Scientist: The target is a BadM/Rrf2 family transcriptional regulator from Rhodobacterales: MRITKRTNLAIRVLMFCGANAGRLVTKSEVSDRCNTSENHLAQVINQLGQLGYLHTQRGRNGGITLGRPMDEIVIGDVFRQIEAGVPLAECFADVDNTCPLVDACRLRLAIADAAEAFYAHLDQVRLDALVCGNEGLLDILVPGRCAGTATP

The starting design is a 68-residue minibinder: GIGNFNAEDRYWYARFRYYFNKFRAAKKHGTPFSDEELDQFDEAERRLRAGGHDDVVDEYAREMDKLL

A model of the two together, with the target as the first chain:
């Protein structure tokens, strides 16, 4: 199972917003810390906002924050929801495929079942488990943390 | 202005505008880009900046932020 760039970025955005909970973050901050283009990021932010995982506020003082508590964000559901609307990324052959077997292809059904088993495993993972107490992650994602937290 | 674009700049501007309009429609309707489409959007942006058109790209980036 290969995770799409979109799903990978979605999880990274959620982790960034969780690590910086308590303030609005800007698209530019997320782009810098997640090492991604602003165009890829804009699409992901839009999807996550429509799904209720992010709250976005427009304007000069606007930004991005989590739309739910971290312990209410189930990673398996994020995967299902982001991957569900991606037939072009999953199956270019299906878009341009004239194969007469495509509608009766048992392989597609088997792959769908395997994908669901993969997502069901991730249903045990919530965003707080990825972020809270993860000092290595927080050192990367929270500006100035290492400089301000070192006390023997 | 756009009127001073050479043929290559006009090609990349047309592609850049196509992807921006697709983003605007996706904001309204929820239709996602493929990863390939987003890579092409990035390429169009890079090509316009390489042609010296940062002002055009930056204006559209500000418009994108207003949509989010």
């Amino acid at each position: 199972m290969r995770i799409t760039k979109r799903t990978n970025l979605a999880i990274r955005v959620l982790m960034f917003c969780g690590a910086n909970a308590g303030r609005l973050v800007t698209k530019s901050e997320v782009s810098d810390r997640c090492n991604t283009s602003e165009n890829h990021l804009a699409q992901v932010i839009n999807q996550l906002g429509q799904l209720g995982y992010l709250h976005t506020q427009r304007g000069r003082n606007g930004g991005i924050t989590l739309g739910r508590p971290m312990d209410e964000i189930v990673i398996g559901d994020v995967f299902r929801q982001i991957e569900a609307g991606v037939p072009l990324a999953e199956c270019f052959a299906d878009v341009d495929n004239t194969c007469p077997l495509v509608d009766a292809c048992r392989l597609r059904l088997a792959i769908a079942d395997a994908a669901e088993a993969f997502y069901a495993h991730l249903d045990q993972v919530r965003l707080d488990a990825l972020v809270c107490g993860n000092e290595g992650l927080l050192d990367i994602l929270v500006p100035g943390r290492c400089a301000g937290t070192a006390t023997p | 202005g756009i009127g001073n674009f050479n043929a290559e700049d006009r090609y990349w501007y047309a592609r850049f505008r196509y992807y921006f309009n697709k983003f605007r429609a996706a904001k309204k309707h929820g239709t996602p880009f493929s990863d390939e489409e987003l890579d092409q959007f990035d390429e169009a942006e890079r090509r316009l900046r390489a042609g010296g058109h940062d002002d055009v790209v930056d204006e559209y980036a500000r418009e994108m932020d207003k949509l989010l």

Where do they meet?

Colleague: Mainly along a target helix bearing Asn39, His40, Ala42, Gln43 and Asn46. The binder covers this largely polar surface with nonpolar side chains and hydrogen-bonding groups, while its aspartates pair with target Lys5 and Lys27. All structures and outcomes here are computed predictions about the interface, not measurements. Each mutant is compared with the reference, the best design so far.

Scientist: What does L38Y do to the strength of the complex?

Colleague: It is predicted to weaken it. Leu38, in binder helix 2, rests against target His40 and Gln43, and the tyrosine mutant cannot be placed reliably. The larger ring may not fit there.

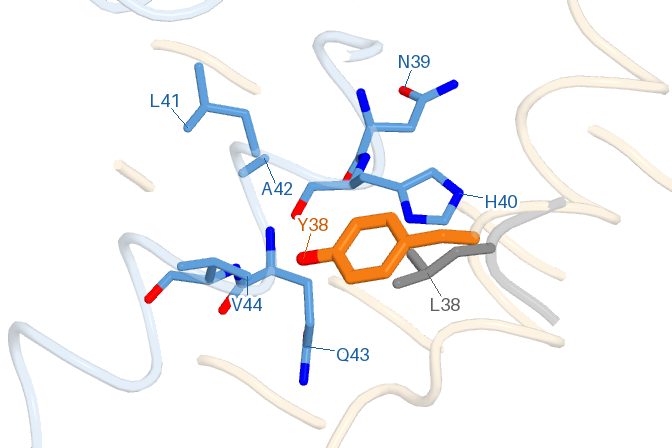
L38Y is overlaid on the reference pose near target His40 and Gln43, with the old side chain gray, the new one orange and target residues blue. These views use one predicted model apiece and draw its polar contacts as dashes; the discussion ignores those that don't recur across predictions.

Scientist: Give me a call on P32S: keep, cut, or indifferent?

Colleague: Indifferent; predicted binding is flat. Pro32, in a binder loop, only grazes target Arg6, Gln43 and Gln47. Serine adds a hydrogen bond to Arg6, which perhaps just replaces bonding to water.

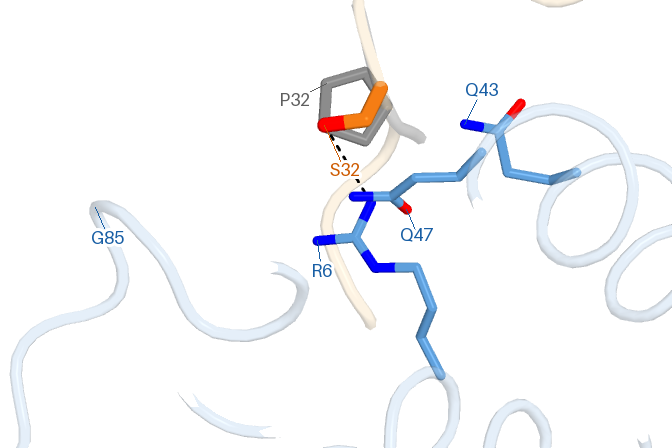
P32S is shown with target Arg6, Gln43 and Gln47.

Scientist: Does S34Q do anything to binding at all?

Colleague: Not really, it's modelled as neutral. Either loop residue merely brushes target Arg6. Elsewhere, binder Asp65 comes near the similarly charged target Glu38, at no evident cost.

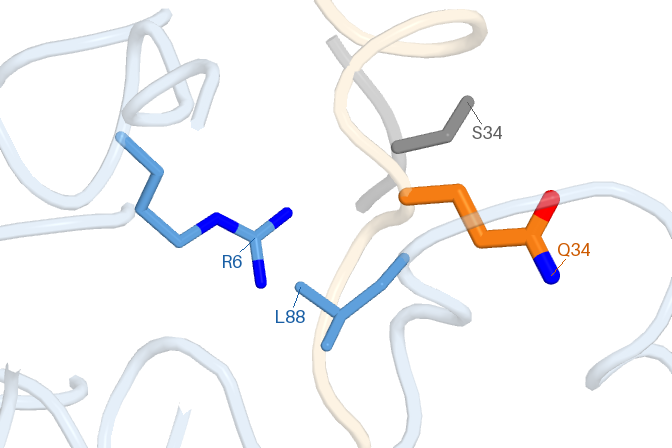
S34Q is shown with target Arg6 and Leu88.

Scientist: Does the F23Q mutant still hold onto the target as well as before?

Colleague: No, it is expected to hold on less well. Phe23, in binder helix 1, covers target Ala42, and with glutamine the binding arrangement becomes uncertain. A polar amide is probably a poor partner for that methyl group.

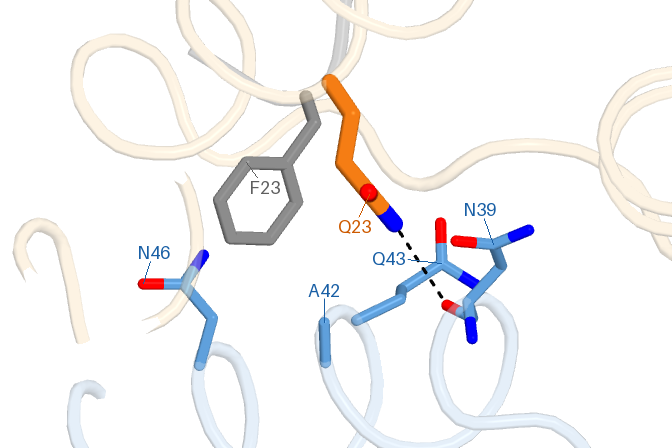
F23Q appears beside target Asn39, Ala42, Gln43 and Asn46.

Scientist: Does the F23Y mutant hold on more tightly?

Colleague: Seemingly not; its predicted grip stays similar. Tyrosine covers target Ala42 as phenylalanine does. Together with the glutamine result, this suggests that the ring matters and an added hydroxyl is tolerated.

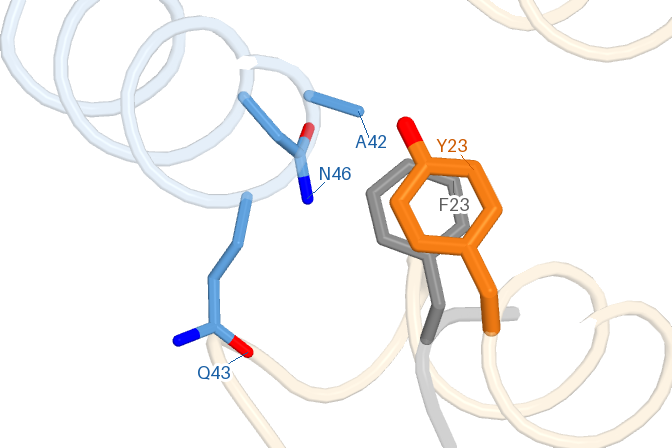
F23Y appears beside target Ala42, Gln43 and Asn46.

Scientist: What does H29N do to the strength of the complex?

Colleague: Nothing notable in the prediction. Neither histidine nor asparagine makes a lasting target contact from this spot in binder helix 1.

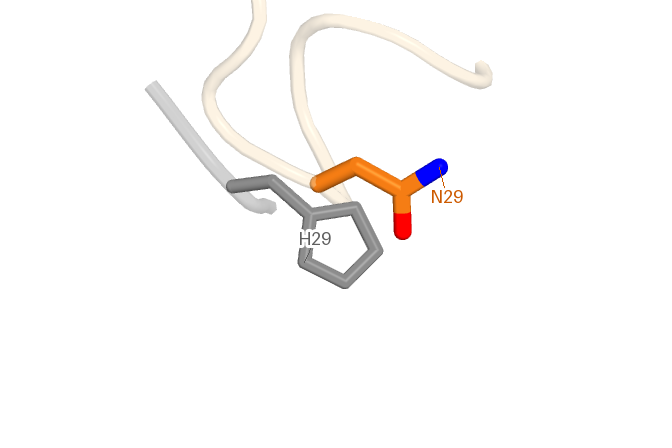
H29N is shown with no target residue close enough to draw.

Scientist: Your call on D65E: keep, cut, or indifferent?

Colleague: Cut; computed binding worsens. Asp65, in binder helix 3, forms a salt bridge with target Lys27, whereas the mutant has no dependable placement. Glutamate keeps the charge but adds a methylene, so the pairing may depend on reach.

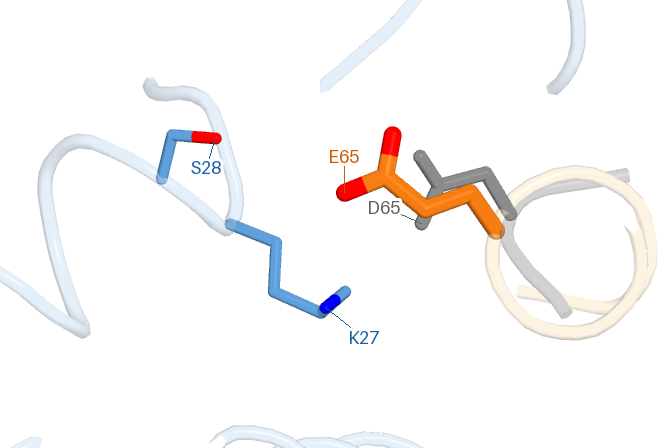
D65E is drawn with target Lys27 and Ser28.

Scientist: Does D39S do anything to binding at all?

Colleague: Yes, it is predicted to weaken it. Asp39, in binder helix 2, makes a salt bridge to target Lys5 and a hydrogen bond to target His40. Serine leaves the docking in doubt, plausibly because it is shorter and uncharged.

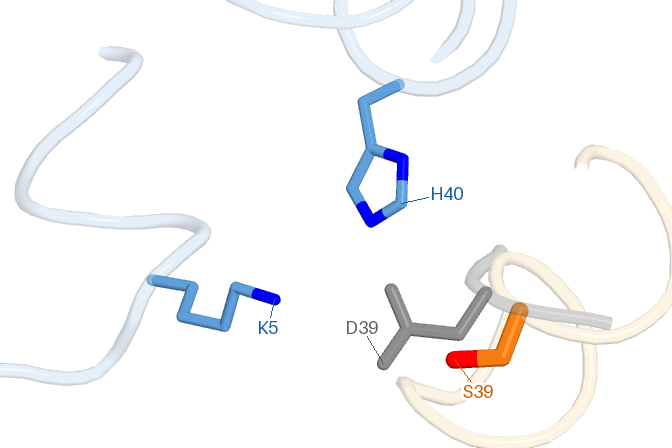
D39S is drawn with target Lys5 and His40.

Scientist: Does the D39Q mutant hold on as well as the reference?

Colleague: No, its modelled hold is weaker, and again no clear bound arrangement emerges. Glutamine offers length and hydrogen bonding, but like serine it cannot form a salt bridge with target Lys5. That points to the missing negative charge.

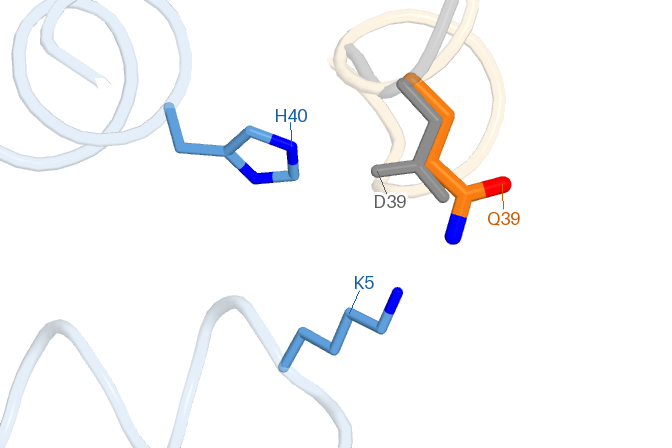
D39Q is overlaid on the reference pose beside target Lys5 and His40.

Scientist: Does the K27V mutant hold on to the target more tightly?

Colleague: Seemingly yes, by the prediction, and it becomes the reference. The binder's Lys27, in helix 1, lies against target Asn46 and hydrogen-bonds to it. Valine keeps the packing without that bond, and its backbone bonds to target Gln50. A compact side chain may lose less freedom on binding than a flexible lysine.

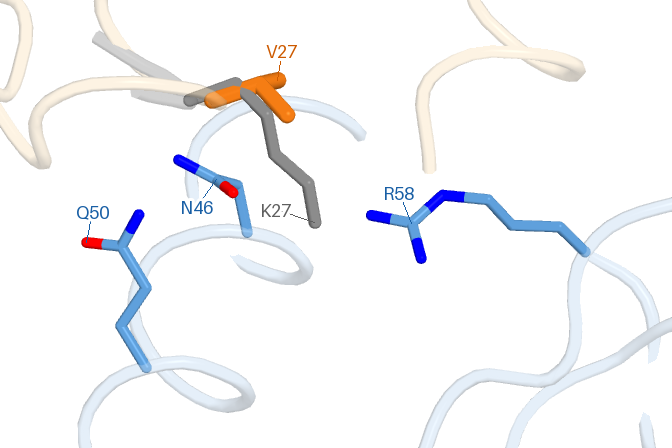
K27V is shown with target Asn46, Gln50 and Arg58.

Scientist: What does D42P do to the strength of the complex?

Colleague: It weakens the modelled complex greatly. Asp42, in binder helix 2, hydrogen-bonds to target Ser37, Asn39 and His40, and the mutant finds no trustworthy fit. Proline removes the carboxylate and probably distorts the helix too; this substitution cannot separate those effects.

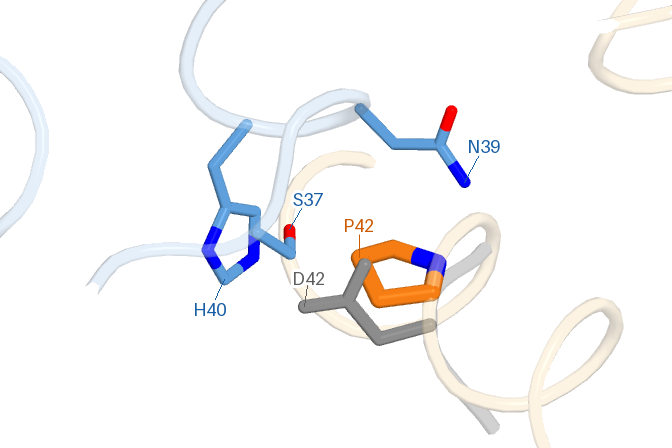
D42P is shown with target Ser37, Asn39 and His40.

Scientist: Give me a call on P32L: keep, cut, or indifferent?

Colleague: Keep; predicted binding improves greatly, so it joins K27V in the reference. Leucine settles against target Gln43, which proline only skims. Binder Phe23 also reaches Gln43, and the backbone hydrogen bond of binder Phe33 moves there from target Arg6. Binder Ala26 and Val27 lose backbone bonds to target Asn46 and Gln50, respectively. Since serine makes no difference here, the gain likely comes from nonpolar packing more than from removing proline.

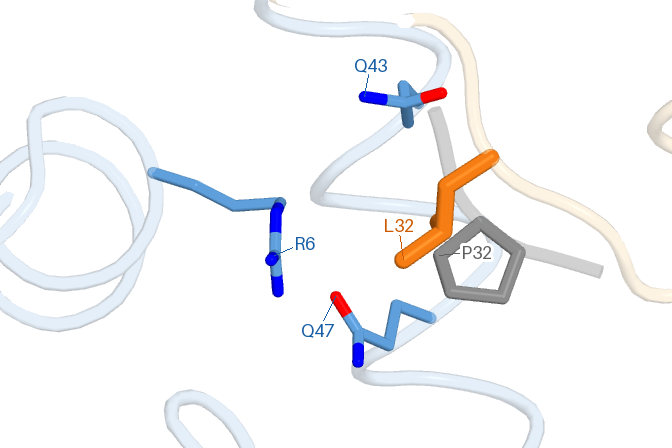
P32L appears beside target Arg6, Gln43 and Gln47.

Scientist: Does F41H do anything to binding at all?

Colleague: Yes, it sharply weakens predicted binding. Both rings sit against target Asn39 from binder helix 2. Binder Phe23 loses its packing with target Gln43, while binder Leu67 gains a backbone bond to target Arg58 and binder Leu68 meets target Ile45. These contacts hardly explain so large a drop; histidine's polarity may be responsible.

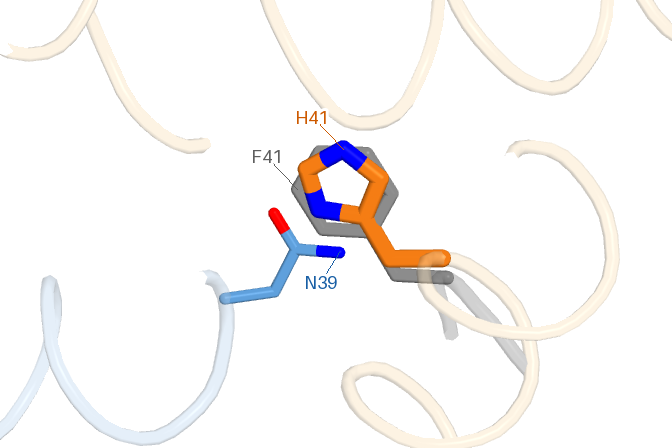
F41H appears beside target Asn39.

Scientist: Does the F33L mutant still hold onto the target as well as before?

Colleague: Yes, and the prediction is even better, so the reference takes on F33L too. This loop position keeps its backbone hydrogen bond to target Gln43, and binder Leu38 now packs against that glutamine. The smaller side chain may help indirectly, by letting its neighbours settle.

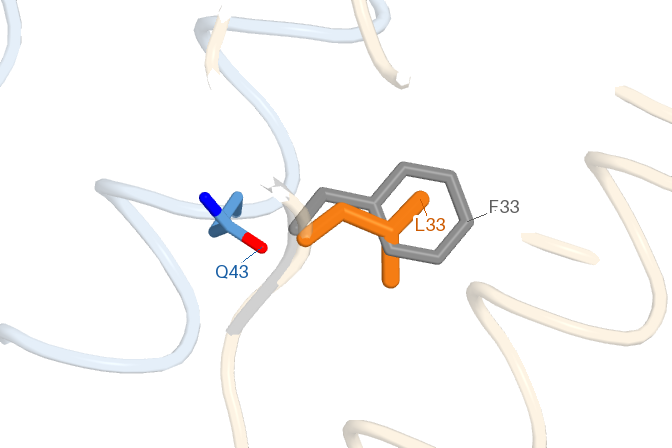
F33L is drawn with target Gln43.

Scientist: Does the L68A mutant hold on more tightly?

Colleague: Seemingly not; its computed grip loosens. Leu68, the binder's last residue, nestles against target Lys27, Ala42 and Asn46, with a backbone bond to target Thr56. Alanine makes only glancing contact, and binder Leu38 slips off target Gln43. Leucine's bulk probably anchors this end of the chain.

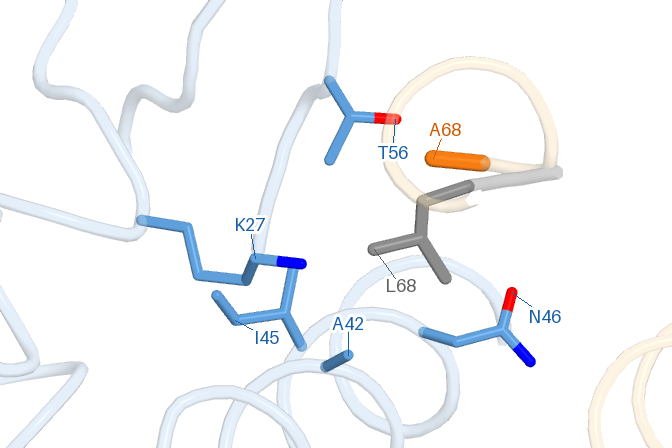
L68A is drawn with target Lys27, Ala42, Ile45, Asn46 and Thr56.

Scientist: What does F41I do to the strength of the complex?

Colleague: Nothing notable is predicted, so Phe41 stays. Isoleucine still lies against target Asn39, joined by binder Phe23 and Leu38, while binder Val27 and Met64 lose their packing with target Asn46 and Ala42, respectively. Set beside histidine, this suggests that nonpolar character matters more here than a ring.

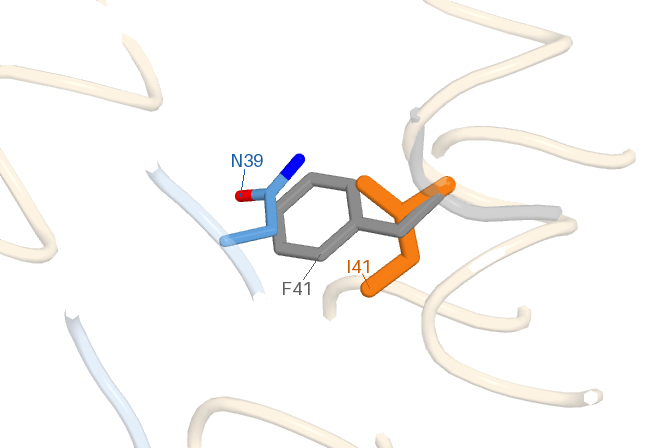
F41I is shown with target Asn39.

Scientist: And L38A: keep, cut, or indifferent?

Colleague: Cut; expected binding is far worse. Alanine still touches target His40 but no longer reaches target Gln43. Nearby contacts shift: binder Leu32 trades target Gln43 for Gln47, binder Leu33 moves against Gln43, and binder Thr31 gains a backbone bond to target Asn46. Apparently none of that replaces the leucine's packing.

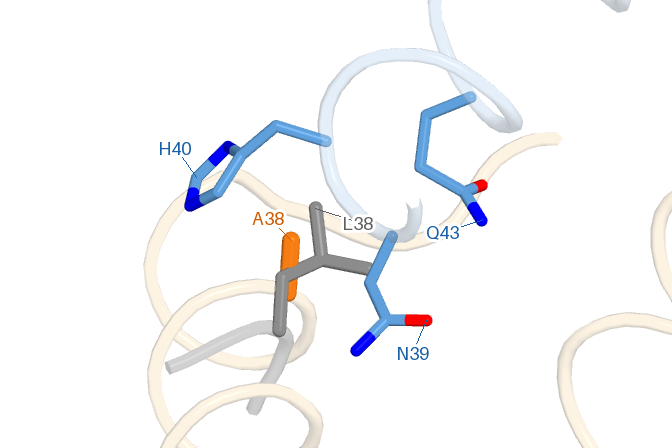
L38A is shown with target Asn39, His40 and Gln43.

Scientist: Does L38R do anything to binding at all?

Colleague: Yes, it is predicted to weaken it severely. Leucine's fit against target His40 and Gln43 gives way to an uncertain complex. Arginine is long and would bring positive charge near target Lys5. With tyrosine and alanine also losing ground, the position seems to need a medium-sized nonpolar side chain.

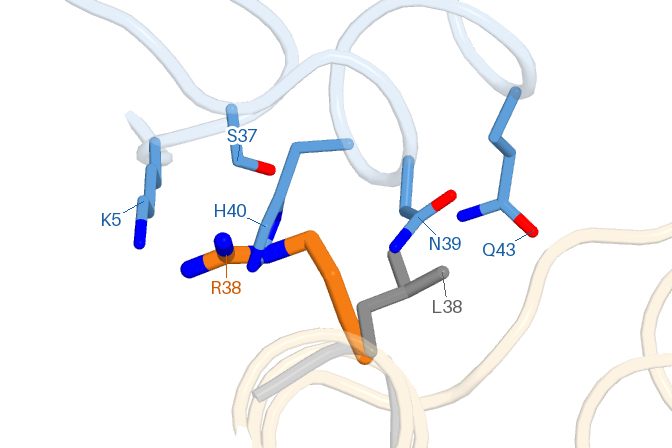
L38R is overlaid on the reference pose near target Lys5, His40 and Gln43.

Scientist: Does the L67R mutant still hold on as well as before?

Colleague: No, it is modelled to hold on less well. Leu67, in binder helix 3, scarcely reaches target Arg58, and the new arginine has no consistent target contact. Binder Leu38 and Met64 lose their packing with target Gln43 and Ala42, respectively. Repulsion from target Arg58 or disturbed packing within the binder could contribute, but the contacts don't settle it.

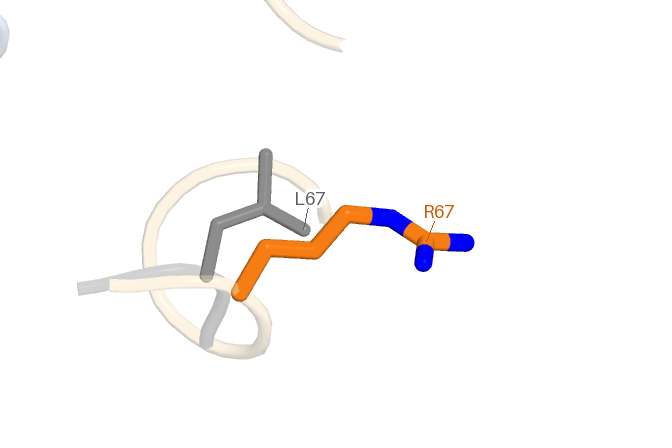
L67R is shown with no target residue near enough to draw.

Scientist: Which design comes out best overall?

Colleague: The one carrying K27V, P32L and F33L. It is predicted to bind far better than the start, with a confidently modelled interface. Its sequence is: GIGNFNAEDRYWYARFRYYFNKFRAAVKHGTLLSDEELDQFDEAERRLRAGGHDDVVDEYAREMDKLL

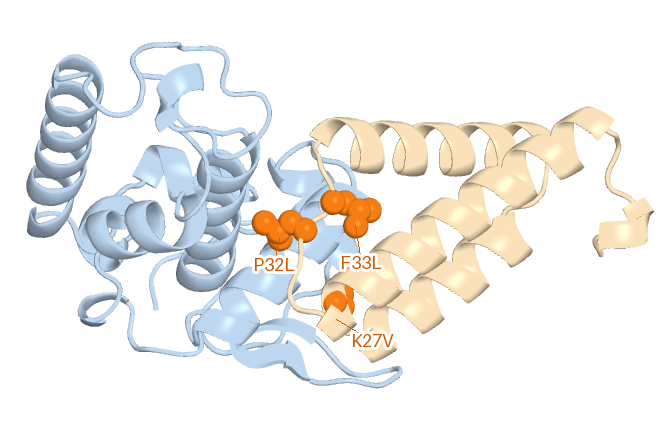
The final complex has the target in pale blue and the binder in pale orange, with side chains that differ from the start as orange spheres.

Scientist: So what does this target want from a binder?

Colleague: The predictions favor well-fitted nonpolar side chains along the target helix, especially around its Gln43. On the binder, that means leucine at 32, 33 and 38, valine at 27 against target Asn46, and a full leucine anchoring position 68. Binder position 23 accepts phenylalanine or tyrosine over target Ala42, and position 41 accepts phenylalanine or isoleucine against target Asn39.

Around that packing, they favor keeping the binder's aspartates: Asp39 by target His40 and Lys5, Asp42 by target Ser37 and Asn39, and Asp65 paired with target Lys27. Binder positions 29 and 34 tolerate the polar substitutions tried. The predictions argue against glutamine at 23 or histidine at 41, shrinking or enlarging Leu38, neutralizing Asp39, putting proline at 42, lengthening Asp65, placing arginine at 67 and trimming Leu68.